A tryptophan on a loop beside a sheet of strands is the most distinctive residue of this site on Immunity protein 51, from Isosphaeraceae. The starting minibinder lays two helices against the site. All structures and binding effects here are computed, and only experiments could confirm them.

Target sequence: MGGEAYFVAPDACPRRSVSDHVQQLTATGYPCREEADEWGHWVVFDGLESTLNFTVEEGVAVFATFEMAVMNDPPELFDAVERAFAEAGWETGPVEEG

Starting binder: MTKRERRRLRGALNQEIRERAQEVPELDRRYLRGEAGPGDLARKEQLIREIRALVAARREVAR

Computed backbone of the complex, before any changes:
Amino acid sequence: MGGEAYFVAPDACPRRSVSDHVQQLTATGYPCREEADEWGHWVVFDGLESTLNFTVEEGVAVFATFEMAVMNDPPELFDAVERAFAEAGWETGPVEEG
Amino acid sequence: MTKRERRRLRGALNQEIRERAQEVPELDRRYLRGEAGPGDLARKEQLIREIRALVAARREVAR
């Protein structure tokens, strides 16, 4: 069973690029890099299999999805990602319950 | 609006958000497996627009 989360930047939230978010995530102890393609801006965590995808509008990150690779990656990654987005002022929605 | 009505509206918005948000990772997985079809990116972009609008509405209800 995989963990899934989404994150939404409210209109009042400071505008941040994906690079800003990558620096914040790296600071939590999970080195990562941005890889952009036609589908979006992916964040690749060094040595891990969990996926984080950002949607960007005019250089500003506005939405993200995170899928935890529970079989391969440490469960603490999920908490670190949620905390990073909460500290950035993003809203997290219901994950599996209403 | 009463407190009960506000709670019910917020719950309905959360359900609408959850339904859409659950589809986005499925589209991402399809793309990563090389199985994305025509229109899948447009579908993802539409879902995200709808989710953002629903989140904004939820925020107004909390006021």

## Step 1: K44Y

What does K44Y, in the binder's second helix, do to the starting design?

Result: It ranks far lower. The lysine lies against target W39 and hydrogen-bonds to target N53. With tyrosine, no reliable binding arrangement emerges. The stiff ring may be hard to fit among these neighbours, but the contacts cannot establish that.

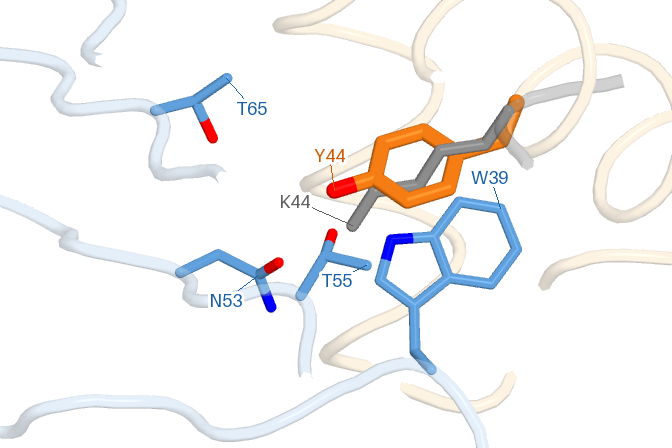
K44Y overlaid on the earlier pose near target W39, N53, T55 and T65, with the old side chain gray, the new one orange and target residues blue. In every panel, a dashed line is a polar contact in that particular model; some don't hold up in repeat predictions, and the text doesn't count them.

## Step 2: Y31L

How does Y31L fare in the first helix?

Result: The variant scores far below the current lead, still the starting design. The tyrosine hydrogen-bonds to target D37 and rests against target W39 and W42. Leucine has neither a ring nor a hydrogen-bonding group, and either loss could explain why its placement on the target is uncertain.

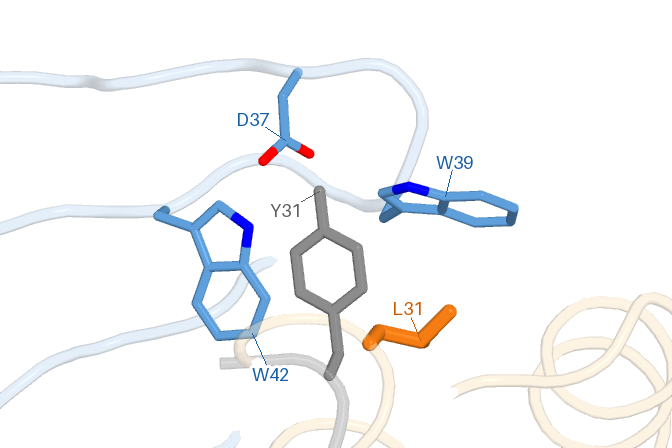
Y31L beside target D37, W39 and W42.

## Step 3: R58M

What follows from R58M, late in the second helix?

Result: Predicted binding is about the same, and the change is not kept. A salt bridge to target E91 gives way to contact with target V95, while binder N14 leaves target P94. The new nonpolar contact may offset the lost charge pair.

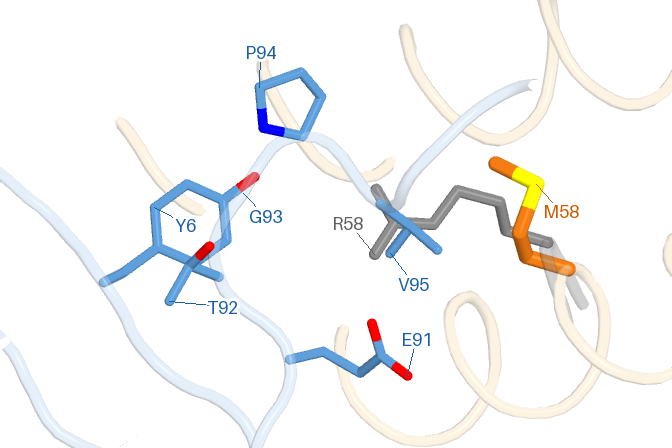
R58M among target Y6, E91, T92, P94 and V95.

## Step 4: D28Q

What is the effect of D28Q in the first helix?

Result: It is predicted to boost binding greatly and becomes the current lead. Aspartate hydrogen-bonds to target W39 and T65 and touches target W42. Glutamine keeps the T65 bond and lies against target W39, W42 and N53. Binder A36 also meets W39, and binder K44 bonds to its backbone. A longer, neutral side chain probably suits this aromatic patch on an acidic target better than a negative charge does.

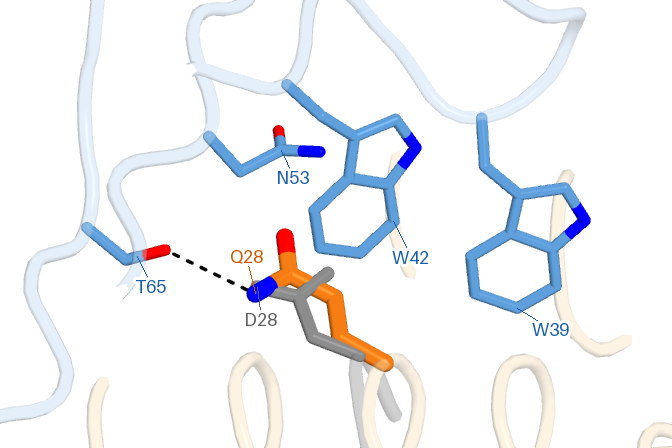
D28Q with target W39, W42, N53 and T65.

## Step 5: I17Y

Where does I17Y, in the first helix, rank?

Result: Far lower than the current lead. Isoleucine rests on target Y6, whereas tyrosine reaches to target V8, G93 and P94, and binder V24 picks up target F63. These contacts apparently do not make up for the fit against Y6.

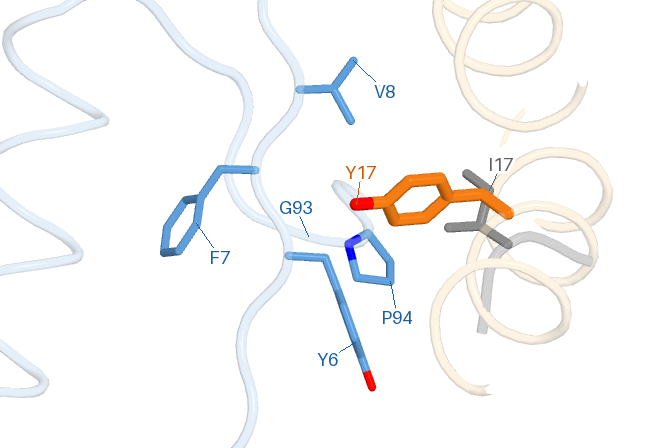
I17Y near target Y6, V8, G93 and P94.

## Step 6: Y31W

What happens with Y31W in the first helix?

Result: The change is predicted to diminish binding sharply. The tyrosine's contacts with target D37, W39 and W42 give way to an unresolved complex. Considered with leucine, this suggests that hydrophobic bulk is not enough, and that ring size and the placement of a polar group matter.

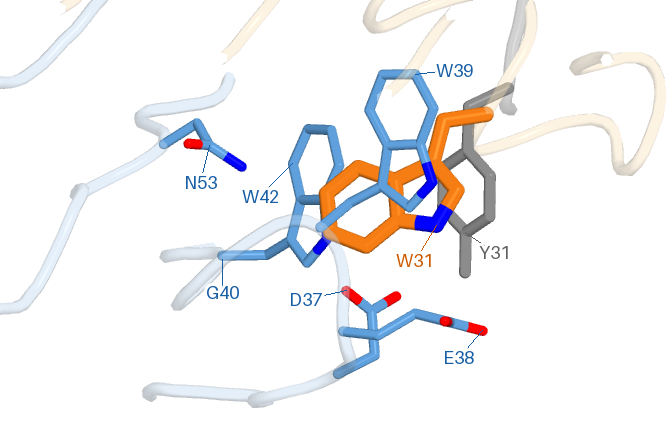
Y31W overlaid on the earlier pose near target D37, W39 and W42.

## Step 7: A36G

How does A36G, in the loop between the helices, compare?

Result: It scores below the current lead. Alanine's methyl group touches target W39, while glycine makes no lasting contact. The lost contact, a more flexible loop, or both could be responsible.

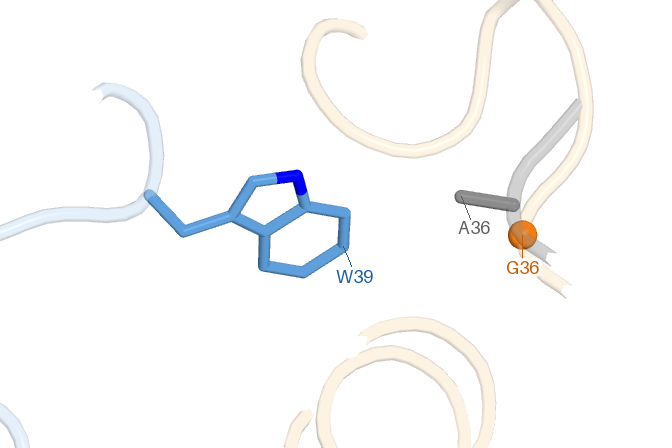
A36G next to target W39.

## Step 8: R18S

What does R18S do in the first helix?

Result: The ranking is essentially unchanged, so the current lead stays. Arginine only grazes target V95 and E96, and serine has no consistent partner. So marginal a contact probably contributes little.

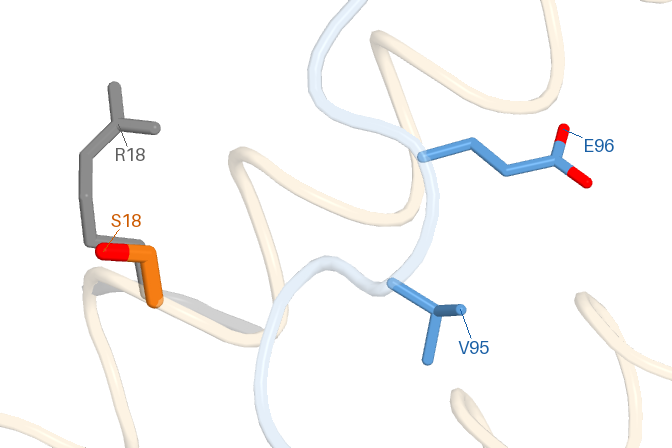
R18S near target V95 and E96.

## Step 9: A21L

What comes of A21L, also in the first helix?

Result: The design ranks lower. Leucine keeps alanine's contact with target Y6 and adds target F63. Binder R18 gains target P94 and binder P25 gains Y6, but binder I17 loses Y6 and binder V24 loses target T65. The reshuffling suggests that the larger side chain shifts the helix out of a better fit.

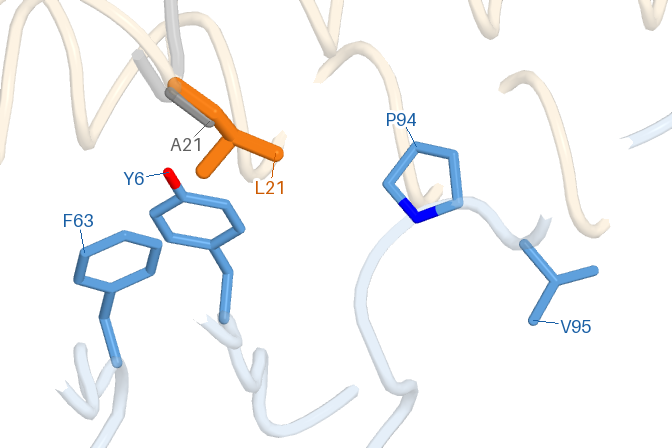
A21L among target Y6, F63, P94 and V95.

## Step 10: P25L

How does P25L, one helical turn further on, perform?

Result: It scores above the current lead and replaces it. Proline touches target E4, and leucine extends that reach to target T65 and V95. Binder R18 gains target E97, while binder V24 loses T65. Leucine plausibly fills available space, and removing proline may also steady the helix.

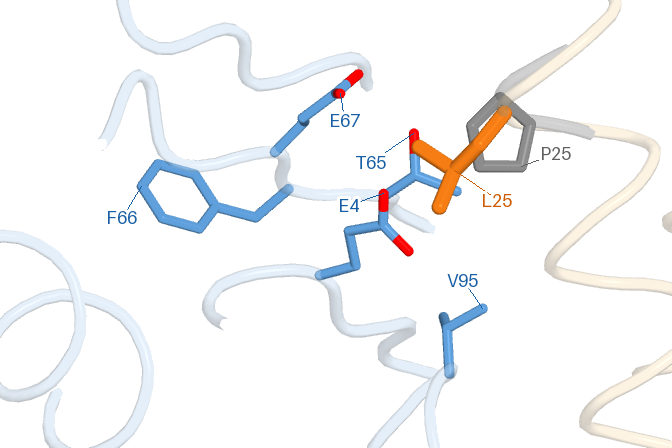
P25L with target E4, T65, E67 and V95.

## Step 11: Y31H, K44Y and R59I

What happens when Y31H, in the first helix, joins K44Y and R59I, in the second?

Result: Together they are predicted to boost binding, and all three enter the current lead. Histidine keeps the hydrogen bond to target D37 and adds one to target W39, but leaves target W42. Binder Y44 retains lysine's contact with W39 and bond to target N53, though not the bond to W39's backbone. Binder I59 touches target E91 where arginine made a salt bridge, and binder Q28 loses contact with W39.

No single change can take the credit. Since K44Y alone ranks far lower in step 1, its effect seems to depend on its neighbours, perhaps the smaller ring at binder position 31 or the glutamine at 28.

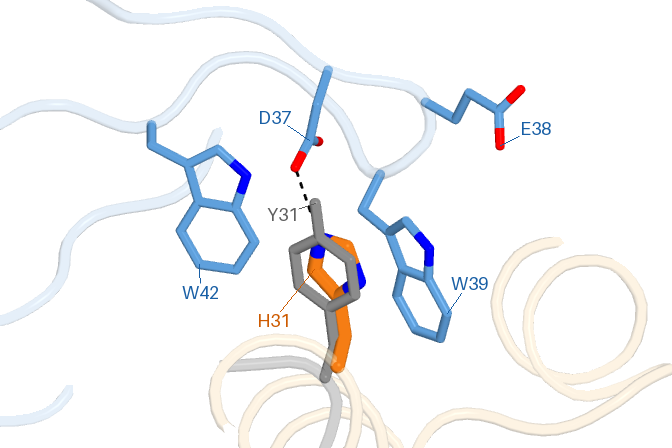
Y31H beside target D37, E38, W39 and W42.

## Step 12: R58A

How does R58A fare in the second helix?

Result: It ranks far lower. In the current lead, arginine hydrogen-bonds to target Y6 and the backbone of target T92, besides pairing with target E91. Alanine merely touches target V95, and binder Q22 loses its bond to the V95 backbone. Methionine may be tolerated in step 3 because it is longer, or because arginine lacks those hydrogen bonds in that design.

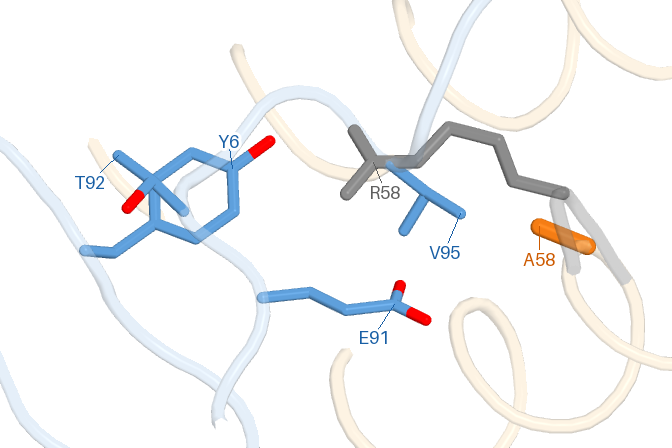
R58A among target Y6, E91, T92 and V95.

## Step 13: Q22R

What is the effect of Q22R in the first helix?

Result: It scores about level with the current lead and is not adopted. Arginine stays against target V95 but lacks glutamine's hydrogen bond to that residue's backbone. The bond seems dispensable, at least with a long, positive replacement.

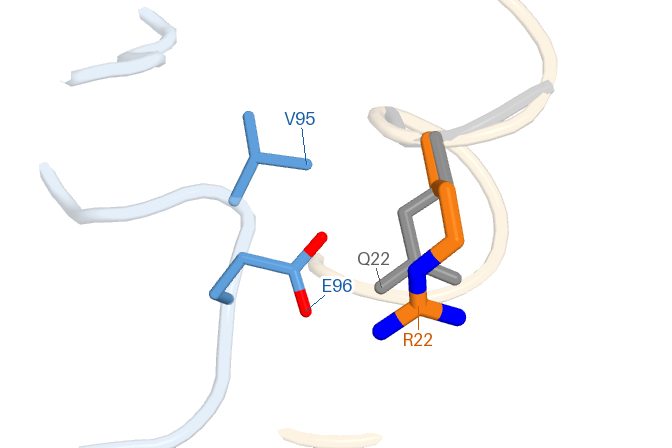
Q22R near target V95 and E96.

## Step 14: I17V, A36W and L41V

How do I17V in the first helix, A36W in the loop and L41V in the second helix perform together?

Result: They score far below the current lead. Beforehand, binder I17 touches target Y6, binder A36 touches target W39, and binder L41 touches target E38 and W39. Afterwards the binder cannot be placed reliably. The valines may leave gaps or the tryptophan may crowd W39, but the causes cannot be separated.

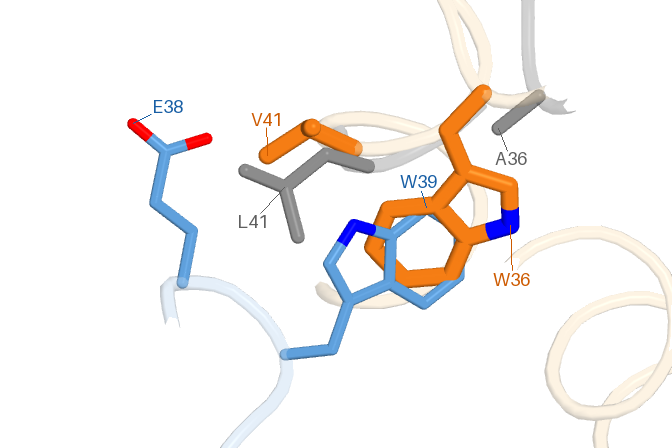
L41V and A36W overlaid on the earlier pose near target E38 and W39.

## Step 15: L25S, I51F and R58L

What follows from L25S in the first helix, with I51F and R58L in the second?

Result: The set is predicted to diminish binding greatly. Serine trades leucine's contacts with target E4, T65 and V95 for a hydrogen bond to target E67. Phenylalanine keeps target F63 and adds target Y6. Binder L58 touches target P94 in place of arginine's polar network, and binder R18 and Q22 both leave V95. The losses at binder positions 25 and 58 are plausible causes, though neither is isolated here.

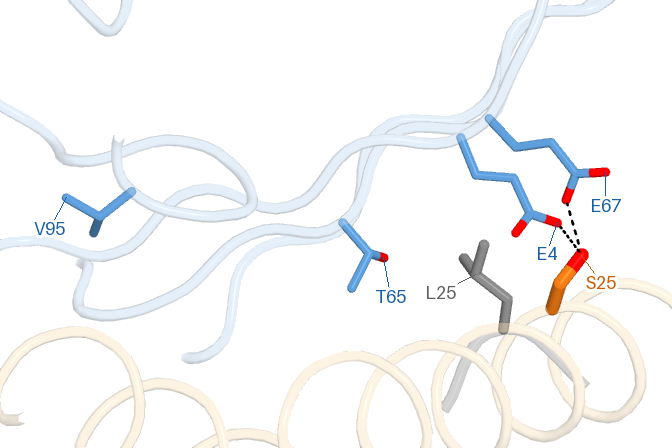
L25S with target E4, T65, E67 and V95.

## Step 16: Y44V

Where does Y44V, in the second helix, rank?

Result: About even with the current lead, which keeps its tyrosine. Valine still touches target W39 but cannot hydrogen-bond to target N53. Binder Q28 bonds to N53 instead, which may compensate. A ring at binder position 44 therefore seems optional.

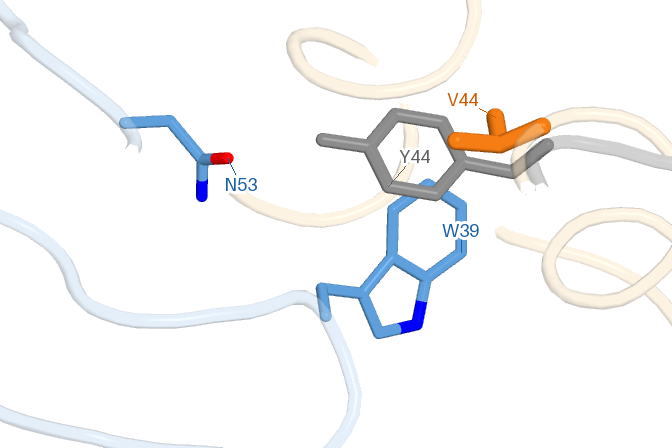
Y44V beside target W39 and N53.

## Step 17: Q22I, L27H and R58L

What do Q22I and L27H, in the first helix, do alongside R58L in the second?

Result: The combination ranks lower. Isoleucine touches target V95 and E96 without glutamine's backbone bond, and histidine meets target W39 as leucine did. Binder L58 has no stable partner, and binder R18 leaves V95. Losing arginine's bonds to target Y6, E91 and T92 is a likely contributor, although the other changes may share the cost.

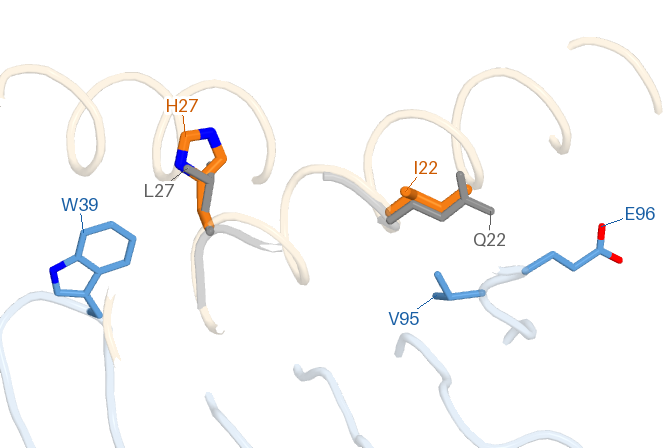
Q22I and L27H near target W39, V95 and E96.

## What the target wants

The best design comes from step 11 and carries P25L, D28Q, Y31H, K44Y and R59I. It ranks far higher than the start, and its interface is predicted with confidence.

Final binder: MTKRERRRLRGALNQEIRERAQEVLELQRRHLRGEAGPGDLARYEQLIREIRALVAARIEVAR

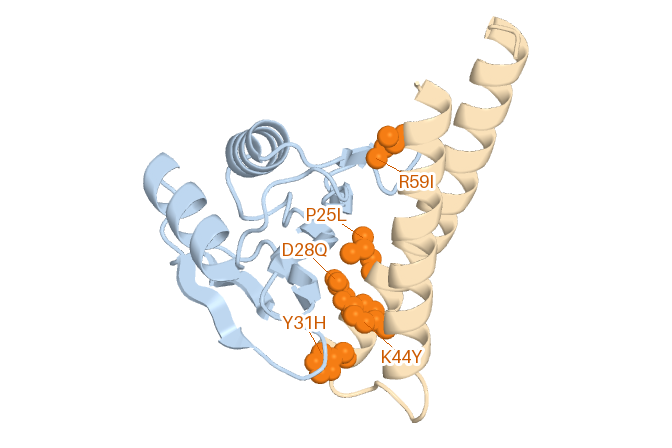
The final complex, with the target pale blue, the binder pale orange and side chains that differ from the start as orange spheres.

The predictions favor surrounding target W39 and W42 with closely fitted side chains. That means neutral glutamine at binder position 28, a modest ring able to hydrogen-bond to target D37 at 31, and alanine over glycine at 36. Binder position 44 touches W39 with lysine, tyrosine or valine, but tyrosine's fit appears to depend on context.

Across the target's strands, the predictions favor nonpolar side chains of the right size: binder I17 and a small A21 against target Y6, and binder L25 against target E4, T65 and V95. Binder I48 and I51 cover target F63, and binder R29 and R52 pair with acidic target residues, though none of these is tested alone. Arginine is favored at binder position 58, where it links target Y6, E91 and T92, while positions 18 and 22 appear more forgiving.

The predictions argue against leucine or tryptophan at binder position 31, added bulk at 17 or 21, and stripping away the arginine at 58 once its hydrogen bonds are in place.